Minibinder substitutions against an HPt domain-containing protein

The target is an HPt domain-containing protein from an unclassified Bacteroidota organism.

Target sequence: MIQRDYLMRQVQSLIQALQEVLDLHRQGQADAALHAVHRALGTLDENAPGALRERPLREVLAFCQRGEAFQPELATAVADLLKVEGDVLAGQDRGAEARKSYARALLLRRRATAEGAPRSLDAAEETATLEARLSGDALARIKRVAEEAA

Starting binder: MSLKDILSGPEAERFIRLLAENAKSGGYIQFALELKETDPELYKETAKYVNENWDELKRLVEEYKKSR

A model of the two together, with the target as the first chain:
């Protein structure tokens, strides 16, 4: 189906971008890594002028919908990019911005699990890591939004 | 339960390779999307295995990496 083929290509593009971002981050090229995250996510959303981490939580969920259906695999790929974006931002001493990325990554992982999607290999570890970096207030808001959408 | 109870030998080998060769969730996501399209029941069974046995799967991936 046309939407399914497009989805697979979008997800594969994000998987490839993640490797580039991780390489740049490991090399200490923080600005290039952030640019690569923004570019990869921007190619998926023709109407989104700003960074995904700055969008309301419900808009982030909508970003991962195709044909009115939430796409857990897409959401997991986006969550991986947002988590690494958070790590890069944290390394630049930009903690508030990092927490926005972490919150949206956790939201997407929670929603993917609620949709019955299979966990990735490191999902439990990644979820615990994200939770450890967020305040109790942020965690409560994420839980509320994820449960309303499910 | 073991991975071989769910996937054929070639399928299991490919799954482990994808997990080993791609960052983060990438290998899993690629495999899952392919199954979702071609064999939705196996997609569900594989999801259950991964959710219930991810420590075993992680060890299998590490063994694969060391054998290469």
């Amino acid at each position: 189906m046309i939407q399914r083929d497009y989805l697979m290509r979008q997800v594969q593009s994000l998987i490839q971008a993640l490797q580039e971002v991780l390489d740049l981050h490991r090399q200490g090229q923080a600005d290039a890594a952030l640019h690569a995250v923004h570019r990869a996510l921007g190619t998926l959303d023709e109407n989104a002028p700003g960074a995904l981490r700055e969008r309301p939580l419900r808009e982030v969920l909508a970003f991962c919908q195709r044909g009115e259906a939430f796409q857990p695999e897409l959401a997991t790929a986006v969550a991986d990019l947002l988590k690494v974006e958070g790590d890069v931002l944290a390394g630049q001493d930009r903690g508030a911005e990092a927490r926005k990325s972490y919150a949206r990554a956790l939201l997407l992982r929670r929603r993917a699990t609620a949709e019955g999607a299979p966990r990735s290999l490191d999902a439990a570890e990644e979820t615990a890591t994200l939770e450890a970096r967020l305040s109790g207030d942020a965690l409560a808001r994420i839980k509320r939004v994820a449960e309303e959408a499910a | 339960m073991s991975l071989k109870d769910i996937l054929s030998g070639p399928e299991a080998e490919r799954f482990i390779r994808l997990l080993a060769e791609n960052a983060k969730s990438g290998g899993y996501i690629q495999f899952a999307l392919e199954l979702k399209e071609t064999d939705p029941e196996l997609y569900k069974e594989t999801a259950k295995y991964v959710n219930e046995n991810w420590d075993e799967l992680k060890r299998l991936v590490e063994e694969y990496k060391k054998s290469r």

All structures and binding outcomes here are computed predictions, and none comes from an assay.

Trial 1. A47Y with N51K is predicted to be neutral, so the starting binder remains the parent. In binder helix 3, A47 touches target P118, and tyrosine extends that contact along the same loop to G116 and A117. N51 hydrogen-bonds to target R119, whereas lysine finds no lasting partner, perhaps because both side chains are positive. Binder S25 also loses its hydrogen bonds to target R109 and S120. Gains and losses may simply cancel.

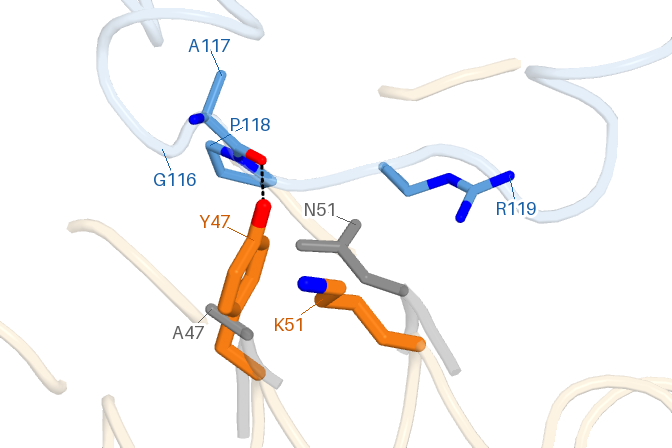
A47Y and N51K beside target G116, A117, P118 and R119, with old side chains in gray, new ones in orange and target residues in blue. Here and below, any dashes link polar atoms that lie close in one sampled model; the text goes by what most predictions agree on, which may be fewer bonds.

Trial 2. Q30K with A47L is expected to be a much weaker binder. In the parent, Q30 on helix 2 has no consistent partner and A47 rests against target P118. The variant cannot be placed reliably on the target, so there are no new contacts to read. Size at position 47 is an incomplete explanation, given that the previous variant accommodates a tyrosine there.

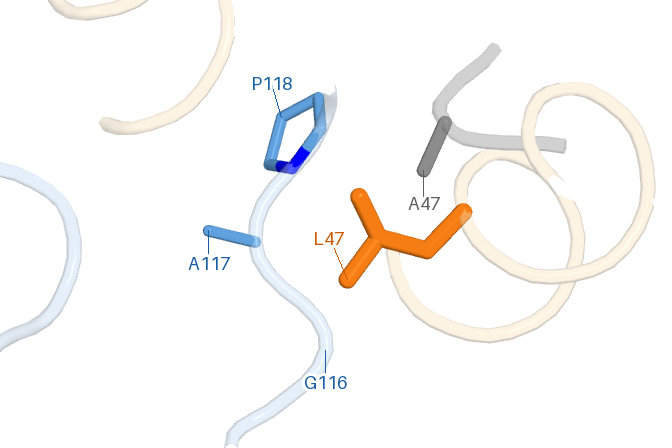
A47L near target G116, A117 and P118.

Trial 3. I29V with Y43T is computed to be highly unfavorable. Binder I29, in helix 2, nestles among target I15, E73, T76 and A77, while Y43, in helix 3, hydrogen-bonds to target E73 and leans on P118. Both replacements are shorter, and threonine is unlikely to span the distance that tyrosine does. Either could be responsible, and the variant's position on the target is too uncertain to tell.

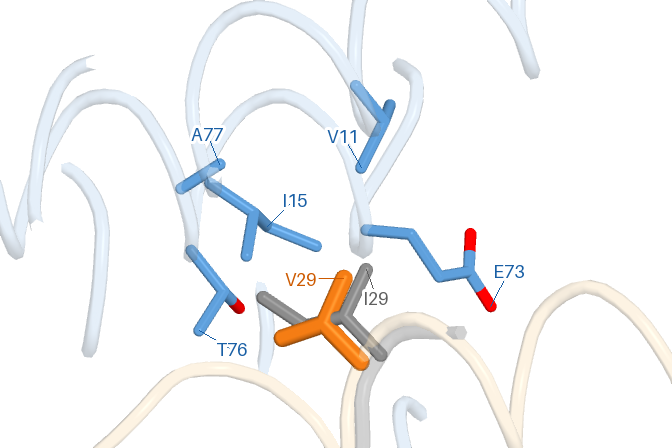
I29V among target V11, I15, E73, T76 and A77.

Trial 4. A32H with V50I outperforms the parent in silico. Binder A32 only grazes target E73, and V50 only grazes R119. The histidine now lies against target P118, and the isoleucine meets both P118 and R119, which suggests that the extra bulk fills space around this loop. Binder Y28, K36 and N51 gain hydrogen bonds to the target's R119 backbone, Q71 and G116 backbone, respectively, although S25 loses its bonds to target D80. The pair is carried forward, with the credit undivided.

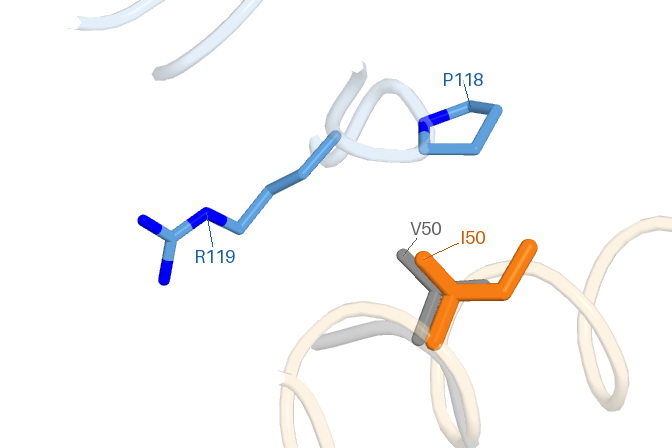
V50I beside target P118 and R119, with the old binder laid onto the new pose.

Trial 5. I29R with K58E is predicted to be strongly deleterious. Binder I29 sits against target I15 and E73. Arginine instead hydrogen-bonds to target T76 and forms a salt bridge with D80, but also comes close to the positive R109. Position 58, in helix 4, hardly reaches target L121 with either side chain. Trading a nonpolar contact for a charge in mixed surroundings is the likelier cause, though it is not tested alone.

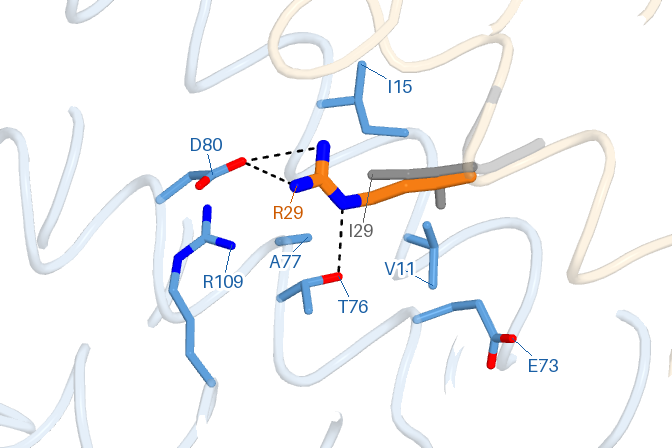
I29R with target V11, I15, E73, T76, A77, D80 and R109.

Trial 6. K24L with E34D underperforms in silico. Binder K24, in the loop before helix 2, makes a backbone hydrogen bond to target Q19, while leucine settles against target L18 and D80. Position 34 stays at the fringe of target M8. The hydrogen bonds from binder K36 to target Q71 and from N51 to the target's G116 backbone disappear, so the new local packing may come at a cost elsewhere.

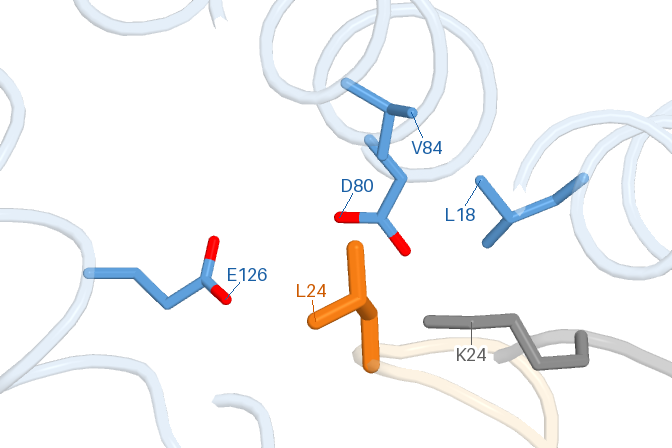
K24L near target L18, D80, V84 and E126, with the old binder laid onto the new pose.

Trial 7. The variant carrying N22S and G26R is expected to be a weaker binder. Position 22, in the binder's loop, remains peripheral to target L121. G26, in helix 2, scarcely touches target I15, whereas arginine lies along it and forms salt bridges with target D80 and D122. As in trial 5, however, the arginine ends up near target R109. Repulsion there, or the loss of binder Y28's hydrogen bond to the R119 backbone, could outweigh the salt bridges.

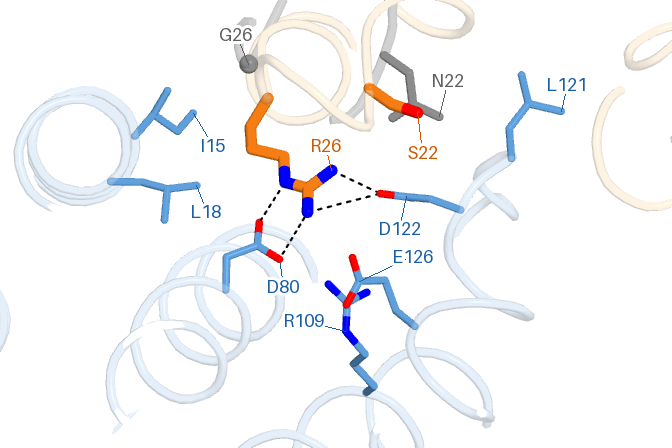
G26R and N22S with target I15, L18, D80, R109, L121, D122 and E126.

Trial 8. W54Y alone is computed to be unfavorable. The tryptophan in binder helix 4 covers target R119, S120 and L121, and the smaller tyrosine keeps only R119 and L121. Binder I50 also slips off target P118, and the hydrogen bonds from binder K36 to Q71 and from N51 to the G116 backbone are lost. In this parent, the smaller ring seems to loosen the fit around the target loop.

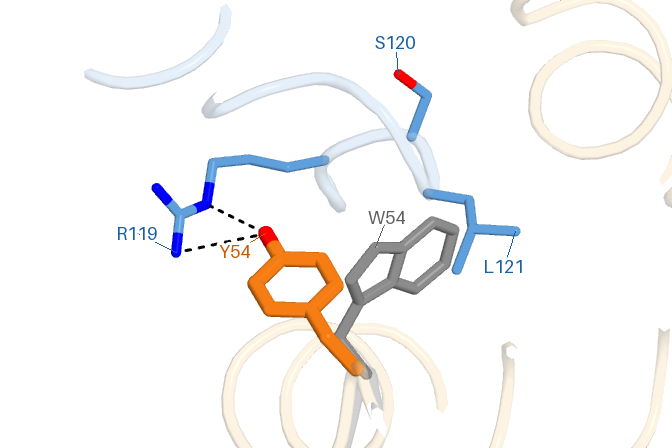
W54Y against target R119, S120 and L121, with the old binder laid onto the new pose.

Trial 9. Y28H with L33Y underperforms by a wide margin in silico. Both positions are in binder helix 2. Y28 contacts target R119 and S120 and hydrogen-bonds to the R119 backbone, while L33 fits against target L7, M8, V11 and E73. No dependable complex emerges for the variant. A tyrosine may be too bulky for that largely nonpolar patch, but the histidine's share of the effect is unknown.

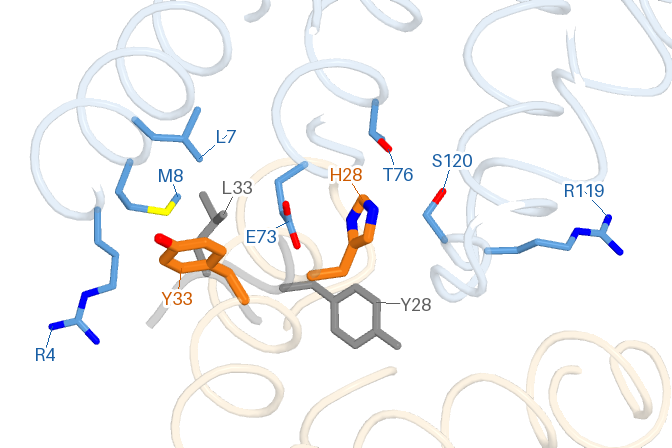
L33Y and Y28H with target R4, L7, M8, E73, T76, R119 and S120.

Trial 10. N22M with N51L is predicted to be strongly deleterious. Binder N22 only skims target S120, L121 and D122, but N51 hydrogen-bonds to the backbone of target G116, A117 and R119. Leucine is similar in size to asparagine and has no polar side-chain group to make such bonds. That is a tentative explanation, since the variant's placement is unreliable and trial 1 gives up N51 with no net penalty.

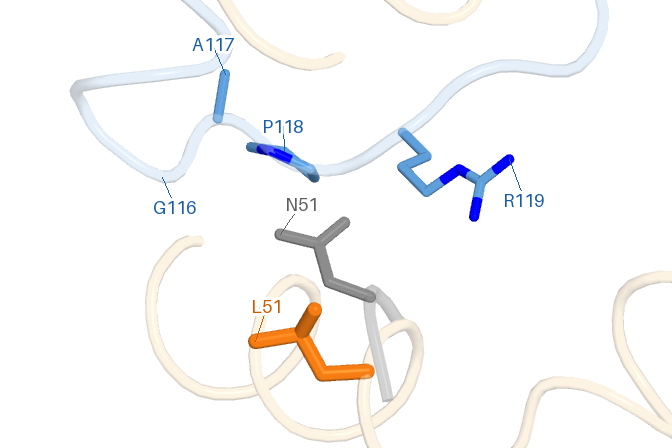
N51L by target G116, A117, P118 and R119, with the variant laid onto the earlier design's pose.

Trial 11. Y28V with L33V is expected to be a stronger binder. Valine at 28 gives up the tyrosine's hold on target R119 and S120 and has no regular partner. Valine at 33 keeps target L7, M8 and E73 but lets go of V11. Meanwhile, binder Q30 gains a hydrogen bond to target Q12 and a contact with I15, and H32 reaches target E73. Smaller side chains may let helix 2 seat more comfortably. This variant becomes the parent.

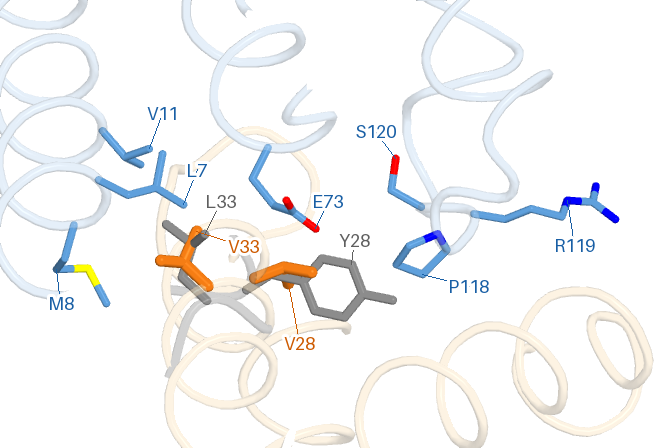
L33V and Y28V with target L7, M8, V11, E73, P118, R119 and S120.

Trial 12. K24Y with G26A is computed to be highly unfavorable. In this parent, K24 makes only glancing contact with target D122, and G26 with I15. The variant has no trustworthy binding position, and those faint contacts do not explain why. Glycine may provide clearance or a backbone shape needed at the start of helix 2, which would also fit trial 7, but both trials include a second substitution.

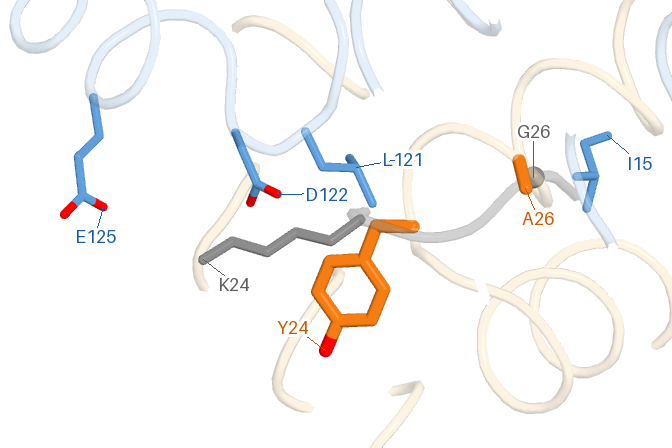
K24Y and G26A near target I15, L121, D122 and E125.

Trial 13. E37S with A47F is expected to be a far weaker binder. Binder E37, in helix 2, lies against target R4, and A47 against P118. Serine removes a negative charge beside the arginine, while phenylalanine adds a ring beside the proline. The complex is too poorly defined to show which matters, and the tolerated tyrosine of trial 1 cautions against blaming the ring alone.

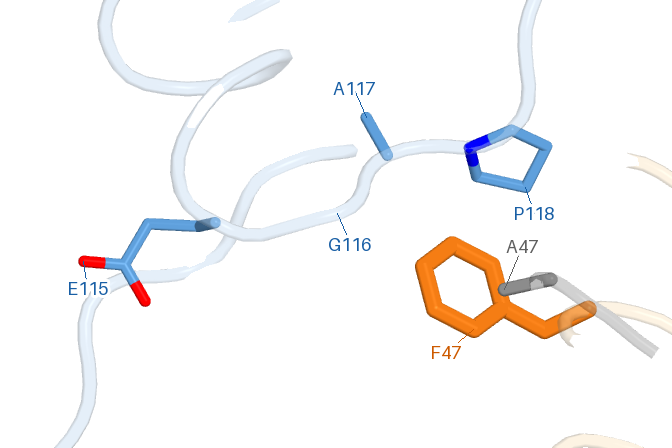
A47F next to target E115, G116, A117 and P118.

Trial 14. A23S underperforms the parent in silico. The binder shifts on the target, taking this loop position from marginal contact with target D122 to equally marginal contact with L18, Q19 and L22. Binder K24 picks up target L18, L22 and D80, but binder L19 leaves target L121 and Q30 leaves Q12. A hydroxyl may suit this leucine-rich spot less well than alanine's methyl, though such light contacts are thin evidence.

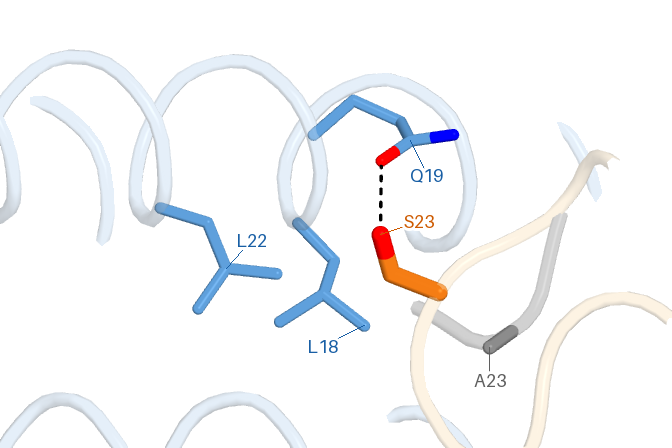
A23S near target L18, Q19 and L22, with the old binder laid onto the new pose.

Trial 15. V33L, which reverses half of trial 11, is predicted to be strongly deleterious. Leucine keeps target M8 and E73 and exchanges L7 for V11. Binder Q30 loses target Q12 and I15, H32 loses E73, and K24 moves against target L18 and D80, near the like-charged K83. As a lone substitution, this shows that the prediction prefers valine at 33 when 28 is valine, plausibly because longer side chains crowd the patch.

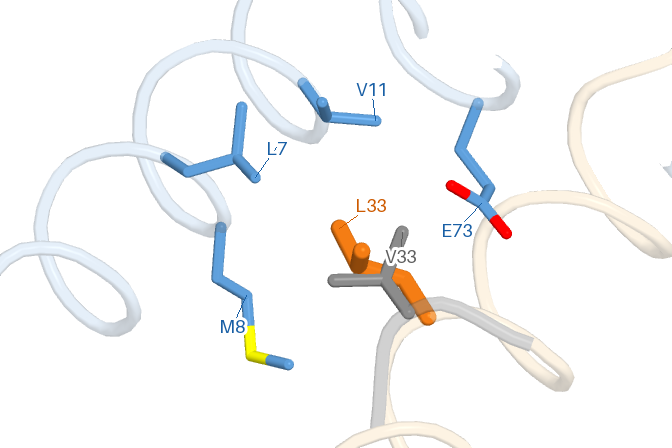
V33L against target L7, M8, V11 and E73.

Trial 16. W54Y, the substitution from trial 8, is computed to be favorable on the current parent. Tyrosine gives up the tryptophan's contacts with target R119 and S120, stays against L121 and adds a hydrogen bond to the L121 backbone. The binder shifts, and K24, Q30 and H32 change much as in trial 15, so those changes cannot account for either outcome by themselves. The backbone bond, absent in trial 8, may make the difference, perhaps enabled by the valines at 28 and 33. The substitution is kept.

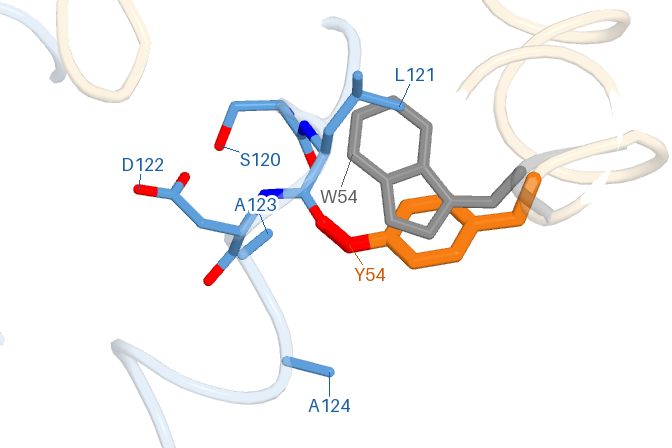
W54Y with target S120, L121, D122, A123 and A124, with the old binder laid onto the new pose.

The best design is that of trial 16, which carries Y28V, A32H, L33V, V50I and W54Y. Its modelled interface is well defined, and it is expected to be a much stronger binder than the starting design.

Final binder: MSLKDILSGPEAERFIRLLAENAKSGGVIQFHVELKETDPELYKETAKYINENYDELKRLVEEYKKSR

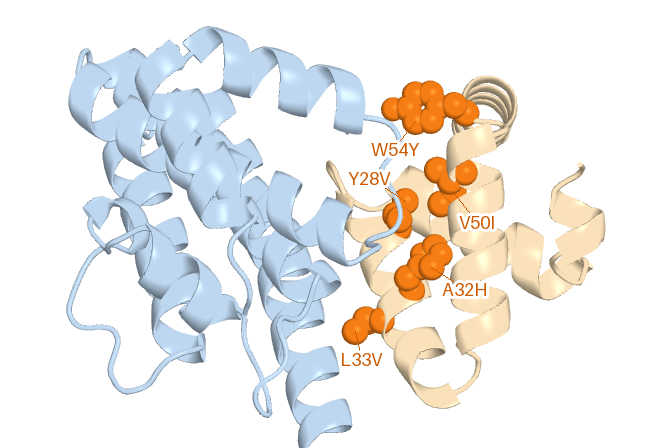
The whole final complex, with the target in pale blue, the binder in pale orange and side chains that differ from the start as orange spheres.

On the target's helices, the predictions favor compact nonpolar side chains from binder helix 2: I29 against target V11, I15, T76 and A77, and V33 against L7, M8 and V11. Polar residues surround them. Binder S25 hydrogen-bonds to target D80, R109 and S120, K36 forms a salt bridge with target E73, and Y43 hydrogen-bonds to that same glutamate.

On the target's loop, they favor close, mostly nonpolar coverage. Binder V28, H32, Y43 and A47 gather around target P118, I50 and N51 meet R119, and L19, Y54, L57 and V61 surround L121. Tyrosine at 54 is preferred only in the later background, where it reaches the L121 backbone, so a rejected substitution can be worth retesting once the parent changes.

The clearest things to avoid are leucine at binder position 33 alongside V28, and serine at 23. Paired substitutions also argue, less directly, against arginine near target R109, even with a salt bridge to D80, and against replacing binder G26 or shortening I29 and Y43.